# Shaping a minibinder against the strands of a Pyrenophora AltA1 domain

How does a helical protein grip a surface built mostly of β-strands? On this AltA1 domain containing protein from Pyrenophora, alanines and valines lie among serines, threonines and arginines. A binder has to cover nonpolar surface while compensating any polar groups it takes out of water. All structures and binding effects described here are computed, not measured.

Target sequence: MRFITLAALFGAAAMAQPAREDPTEKLFISNYAISTTPNAFPTMSFRISAKNATHLVCATGKYQYQDLMMNSFECPFPDGSSKYRFNVARSNTERSGYKFSLAHELAPGFGVSAINVTIPTVCAAARPGYVTCVQNGPYVGKMTTLG

Starting minibinder, 79 residues: MLSFYINILLAAVAVGLPEPYIDEGIEDSKEALKDNGMDDELEQFEKAVEKYEAVKDDPEALAKLLEENGVEKVDPTVN

In silico complex, binder last:
Amino acid sequence: MRFITLAALFGAAAMAQPAREDPTEKLFISNYAISTTPNAFPTMSFRISAKNATHLVCATGKYQYQDLMMNSFECPFPDGSSKYRFNVARSNTERSGYKFSLAHELAPGFGVSAINVTIPTVCAAARPGYVTCVQNGPYVGKMTTLG
Amino acid sequence: MLSFYINILLAAVAVGLPEPYIDEGIEDSKEALKDNGMDDELEQFEKAVEKYEAVKDDPEALAKLLEENGVEKVDPTVN
């Protein structure tokens, strides 16, 4: 009688499964908008759809009642919990849009999935100093695990 | 000074986004204002939406609405 050793099966499964899973998360962004004025932190809002979110609101100023990081914001679920957050770059060196980073805190032991984003926009000015840029067309991105 | 959400609406109109995108943005802006308990700003936004809806099919009236608010499209390669 031939026995398949559990150690051989365990070793093969352990080595293959973690390396074979796709570490990426598909991200859709819609209704992105940003408004800037001279000498003011930009106001930004958008919605995300991803692994654990459907049309989830992300906005500067929303849930910014704590000053942990001046440019960091949560995208809370309706129940007030949050797994998604974003960080806004203050530079306005390009007219195509502002750079921001988005992070998804994964289950314990699985790390953080993240992306650096620049949304293609078209812009309008209102009065001297106001520029508002809005998303033009769909955005699809890919978040990757940072460990 | 215009609110952020009113600026979004007028900018989307000024740059000529298709109406379905403008409508989706209106609903998203209302939801954001409600979720943050910004009732006074929500009331102002809803009035701005009513003005837009009243003139959206009249190109001359729509252009007047944008001019009254000082809103114009900006070329990405200019300033």
């Amino acid at each position: 009688m031939r026995f398949i050793t559990l150690a051989a099966l365990f070793g093969a499964a352990a080595m293959a499964q973690p390396a074979r899973e796709d570490p990426t998360e598909k991200l859709f962004i819609s209704n992105y908008a940003i408004s800037t004025t001279p000498n003011a932190f930009p106001t930004m809002s958008f919605r995300i759809s991803a692994k654990n979110a459907t049309h989830l609101v992300c906005a500067t100023g929303k849930y910014q009642y704590q000053d942990l990081m001046m440019n960091s914001f949560e995208c809370p679920f309706p129940d007030g919990s949050s797994k998604y957050r974003f960080n806004v770059a203050r530079s306005n060196t390009e007219r195509s849009g502002y750079k921001f980073s988005l992070a998804h805190e994964l289950a314990p032991g699985f790390g953080v999935s993240a992306i650096n984003v620049t949304i293609p926009t078209v812009c309008a000015a209102a009065r001297p100093g106001y520029v508002t840029c809005v998303q033009n067309g769909p955005y699809v991105g890919k978040m990757t695990t940072l460990g | 000074m215009l609110s952020f959400y009113i600026n979004i609406l007028l900018a989307a109109v000024a740059v000529g986004l298709p109406e379905p995108y403008i409508d989706e943005g209106i609903e998203d802006s209302k939801e954001a204002l409600k979720d943050n308990g910004m009732d006074d700003e929500l009331e102002q936004f809803e009035k701005a939406v009513e003005k837009y809806e009243a003139v959206k099919d009249d190109p001359e009236a729509l252009a007047k609405l944008l001019e009254e608010n000082g809103v114009e499209k900006v070329d990405p390669t200019v300033n």

The starting binder meets the target through helix 1, helix 2 and a C-terminal loop, whose backbone forms hydrogen bonds with the target strand spanning C123 to R127. Each mutant is made from, and compared with, the current lead, meaning the best design so far.

## V15I

V15I in the binder is expected to lower affinity for the target. At this helix 1 position, valine and isoleucine both rest against target V122 and C123. The extra carbon finds no new partner, and the contacts do not explain the loss. V15 stays.

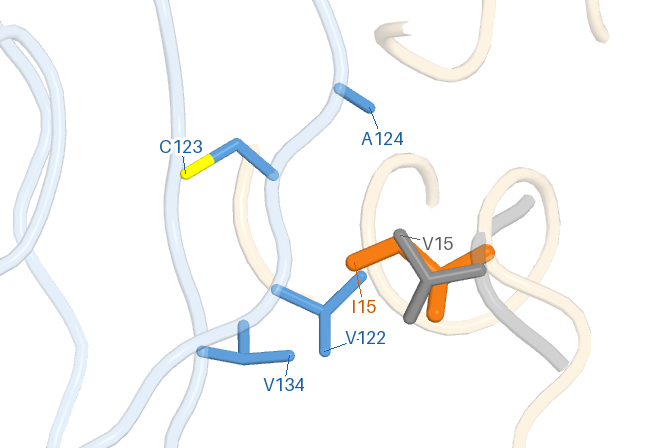
V15I beside target V122, C123 and V134, with the old side chain gray, the new one orange and target residues blue. In every panel, a dashed line is a polar contact in that particular model; some don't hold up in repeat predictions, and the text doesn't count them.

## A11H/E72I

The A11H/E72I mutant is predicted to bind far more weakly than the current lead. Beforehand, A11 in helix 1 touches target T132, and the backbone of binder loop residue E72 pairs with that of target A125. The mutant cannot be placed reliably on the target. Histidine may be too large for the alanine's space, but neither replacement can be blamed separately, and both are dropped.

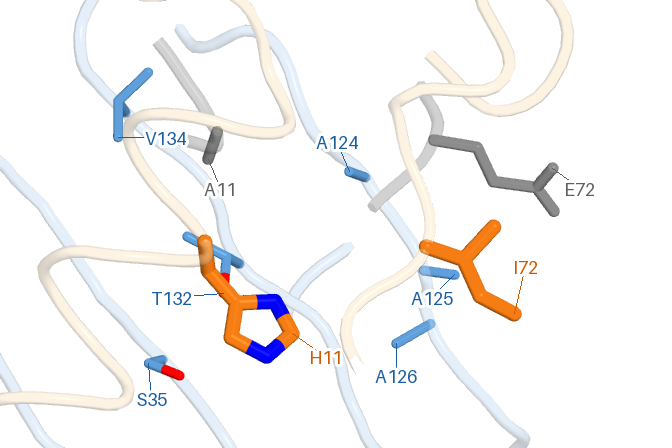
A11H/E72I with target residues including A125 and T132.

## E24S

With E24S, the binder's predicted hold on the target tightens. The glutamate in helix 2 merely leans against target N31, whereas serine forms a hydrogen bond with it. A short hydroxyl side chain plausibly suits this neutral amide better than a long, charged one. E24S is carried forward.

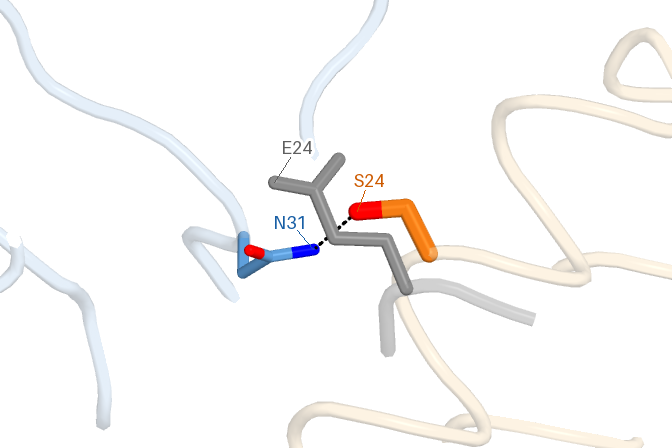
E24S next to target N31.

## F4H

F4H is expected to reduce affinity. F4, in helix 1, spreads across target A33, I34, S35, T43, M44 and S45. Histidine keeps the T43 contact and forms hydrogen bonds with target S35 and S45, but loses the other packing, while binder M1 leaves target Y130. The new bonds apparently cannot repay the loss of broad nonpolar coverage. F4 is retained.

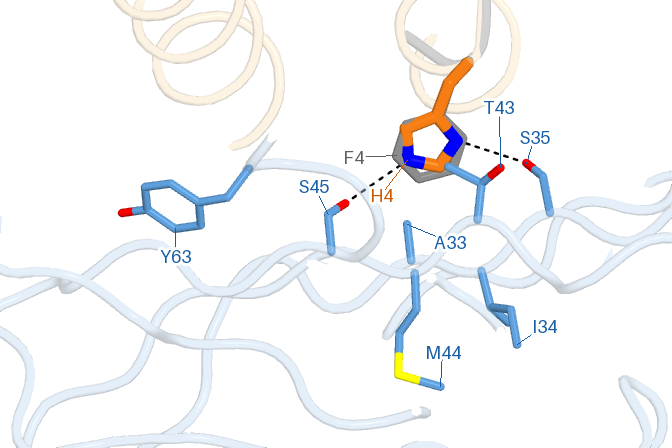
F4H among target A33, I34, S35, T43, M44 and S45.

## P76V

The P76V mutant is modelled to bind about as strongly as the current lead. P76, in the C-terminal loop, only grazes target R95, S96 and C123. Valine settles against target V131, but this contact brings no clear benefit, and proline remains.

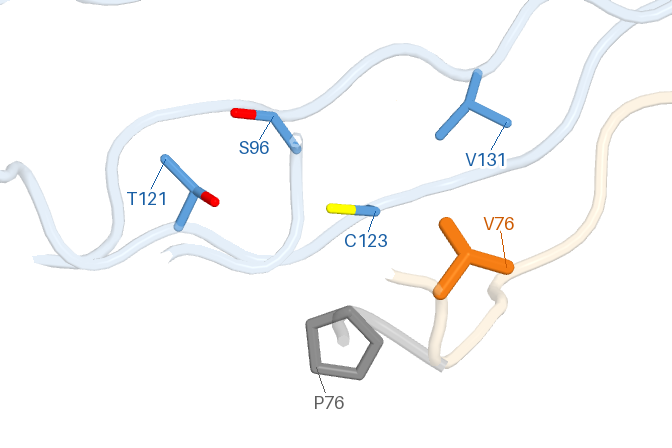
P76V near target S96, C123 and V131.

## G70L/V71Y

With G70L/V71Y, the computed hold loosens sharply. In the current lead, these loop residues skim the target stretch from A124 to R127. The mutant has no trustworthy bound arrangement, so its contacts are unknown. The added bulk may keep the loop from lying along the strand. Neither replacement is kept.

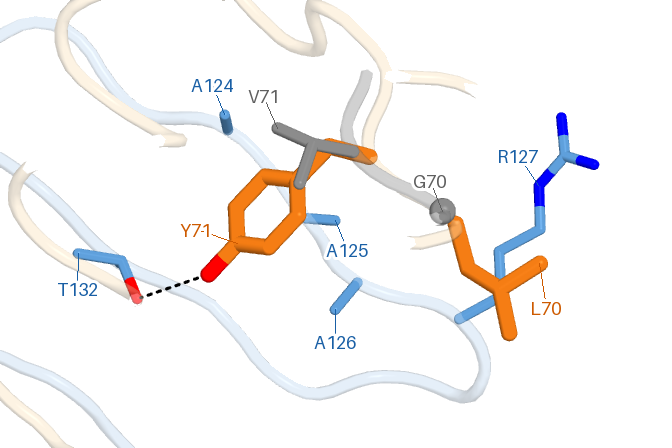
G70L/V71Y alongside target A124 to R127 and T132.

## G70F

G70F is expected to lower affinity greatly. Like glycine, phenylalanine makes only glancing contact with target A125, A126 and R127, so the contacts offer no explanation. Glycine allows backbone angles that other residues disfavor, and a need for that freedom in the loop would fit both this result and G70L/V71Y. G70 stays.

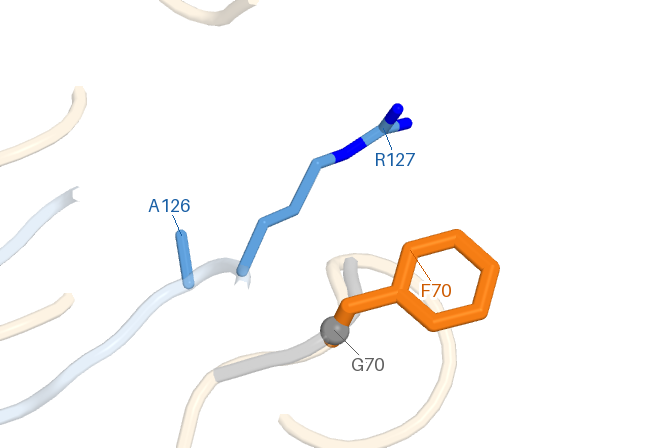
G70F beside target A126 and R127.

## K73H

The K73H mutant is predicted to bind more weakly than the current lead. Both side chains at this loop position just brush target C123 and A124. Histidine is shorter and usually uncharged, but no change in contacts accounts for the decline. The lead keeps lysine.

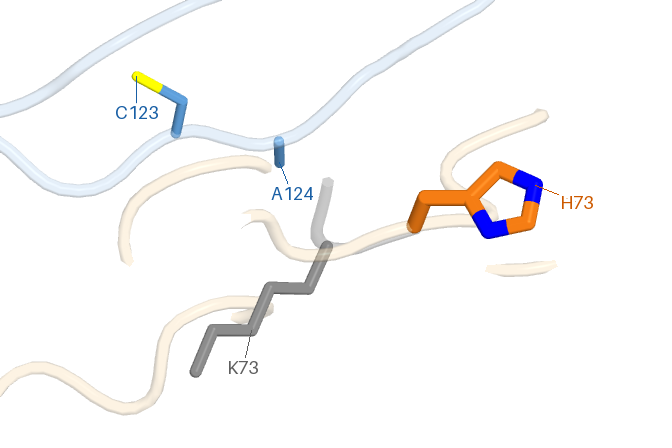
K73H near target C123 and A124.

## F4P

With F4P, the modelled grip loosens. Of the target patch under the phenyl ring, proline reaches only T43. Elsewhere, binder Y5, I8 and E31 gain contacts with target T43, T132 and V57, respectively, while binder N7 and Y21 lose theirs with target T132 and G137. This rearrangement seems unable to make up for the missing ring, and the mutant is set aside.

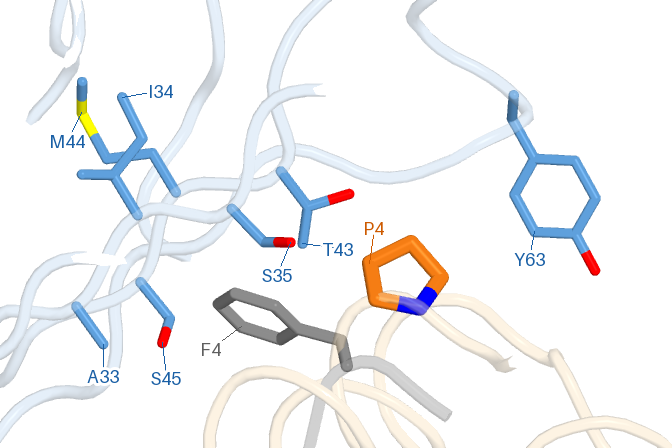
F4P at the target patch that includes A33, S35, T43 and S45.

## F4P/V15I

F4P/V15I is expected to cut affinity steeply. Binder P4 touches target T43 and Y63 in place of the broad patch, and binder I15 keeps valine's partners, target V122 and C123. The surrounding shifts seen with F4P recur, and binder M1 also loses target Y130. Each replacement is unfavorable alone, so their costs probably accumulate. The lead is unchanged.

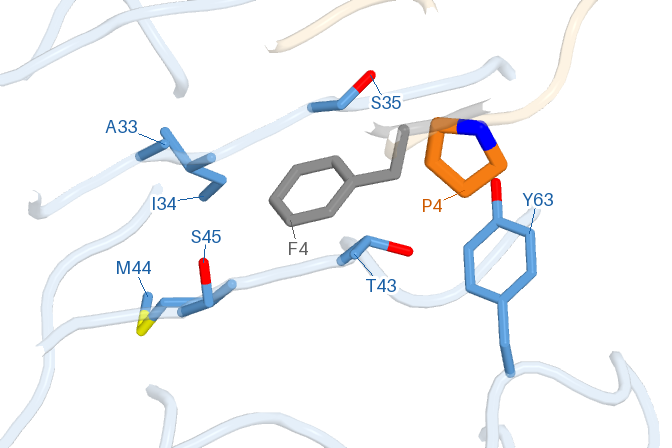
The F4P replacement with target residues including T43 and Y63.

## N7D/I8V

The N7D/I8V mutant is computed to bind more strongly than the current lead. In helix 1, N7 touches target T132. Aspartate preserves that contact, reaches target A126 and forms a salt bridge with target R127. Binder V8 meets target A33 as isoleucine does, while binder S3 gains target R127 and binder M1 loses target Y130.

Pairing a carboxylate with arginine is an attractive explanation, but neither replacement is tested alone, so the credit belongs to the pair. Both join E24S in the lead.

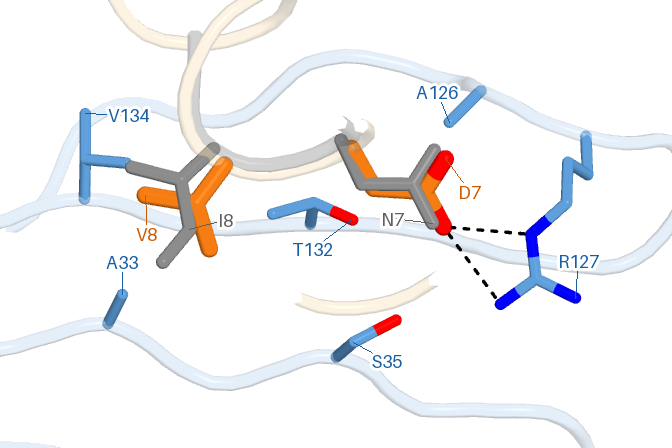
N7D/I8V with target A33, A126, R127 and T132.

## V78R

With V78R, the predicted hold is essentially unchanged. Near the binder's C-terminus, valine lightly contacts target E94, and arginine lightly contacts target R95. This position probably lies too far toward the rim for the swap to matter, and V78 remains.

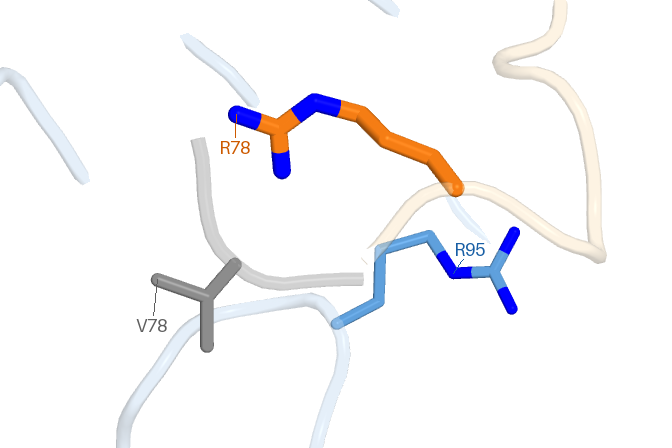
V78R near target R95, with the old binder overlaid on the new pose.

## F4S

F4S is expected to weaken binding severely. Serine touches target T43 and forms a hydrogen bond with it, but abandons target A33, I34, S35 and S45. Although binder V8 gains target T132, binder S3 and D7 lose packing against target R127, and D7 also leaves target T132. As with histidine, hydrogen bonding seems a poor substitute for the phenyl ring. F4 stays.

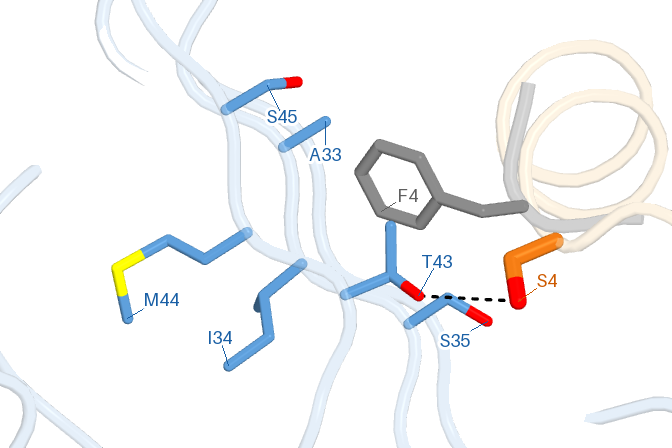
F4S among target A33, I34, S35, T43 and S45.

## F4P in the N7D/I8V/E24S background

Here the F4P mutant is predicted to bind far more weakly than the current lead. Proline again retains only target T43. Binder V71 gains target A126, but binder S3 and D7 lose the same packing as with F4S. This shared pattern suggests that F4 also helps seat its neighbors in helix 1, and it is kept.

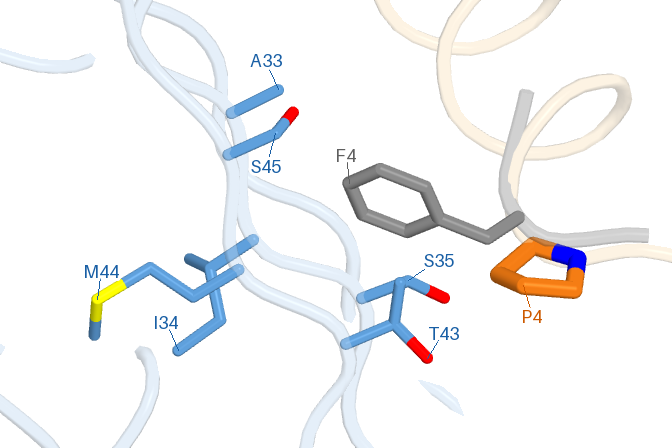
F4P facing target A33 to S35 and T43 to S45.

## V74L

With V74L, the modelled hold tightens. V74, in the C-terminal loop, forms a backbone hydrogen bond with target C123 and lies against target C123, A124 and A125. Leucine preserves all of this and extends to target R95 and V131, while binder N36 picks up target K62. The longer side chain probably covers more surface without disturbing the backbone pairing. V74L is carried forward.

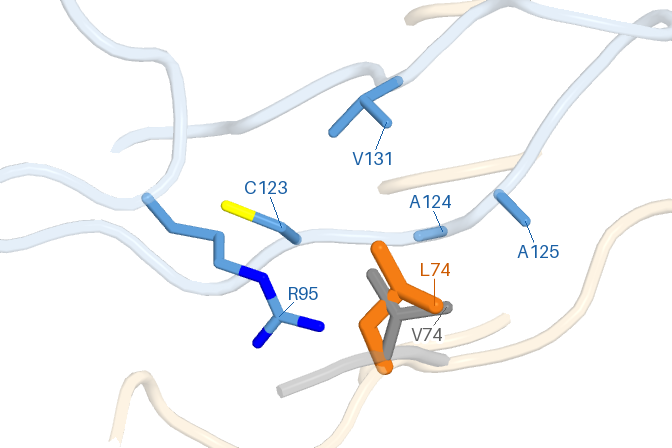
V74L with target R95, C123, A124, A125 and V131.

## D28Y

D28Y is expected to lower affinity. D28, in helix 2, forms hydrogen bonds with target N31 and H55, and engages target R47 through a salt bridge and a backbone hydrogen bond. Tyrosine lies against target N31, S45, F46, R47 and V57, with hydrogen bonds to S45 and the F46 backbone. Wider contact apparently does not compensate for losing the charged network, so D28 remains.

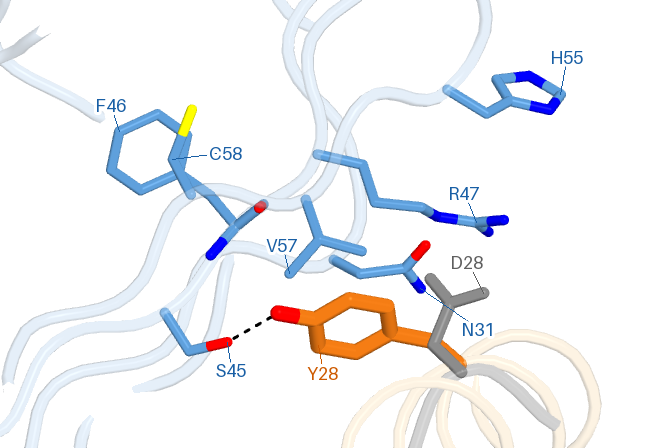
D28Y amid target N31, S45, F46, R47, H55 and V57.

## The resulting design

The best design is N7D/I8V/E24S/V74L. It is predicted to bind far more strongly than the starting binder, and its interface is modelled with confidence.

Final sequence: MLSFYIDVLLAAVAVGLPEPYIDSGIEDSKEALKDNGMDDELEQFEKAVEKYEAVKDDPEALAKLLEENGVEKLDPTVN

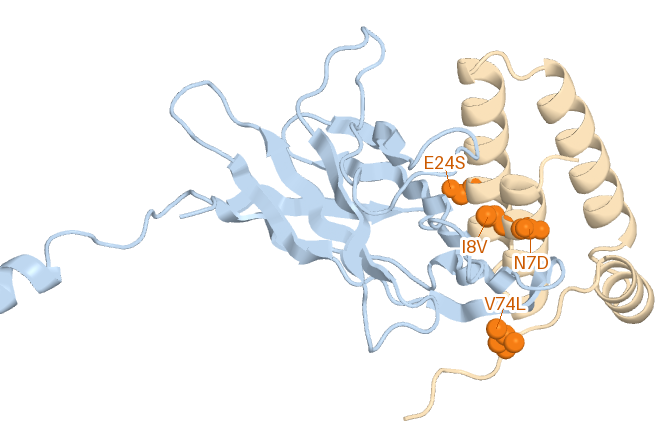
The whole final complex, with the target pale blue, the binder pale orange and side chains that differ from the start as orange spheres.

## What this target wants from a binder

In helix 1, the predictions favor a broad nonpolar ring at binder position 4, covering the target strands around A33 and T43, with compact residues such as A11 and V15 farther along. Binder D7, favored together with V8, supplies a negative charge opposite target R127.

In helix 2, they favor matched polar groups: a small hydroxyl side chain at position 24 for target N31, and a carboxylate at 28 for target R47. Binder E31 also pairs with that arginine, though it is never varied. In the C-terminal loop, the preferred design pairs the backbones of E72 and L74 with target A125 and C123, with leucine reaching target V131.

The predictions argue against polar residues or proline at binder position 4, bulk in place of G70, and trading the D28 salt bridge for aromatic contact. Even the modest replacements V15I and K73H are disfavored, while those tried at binder positions 76 and 78 make little difference.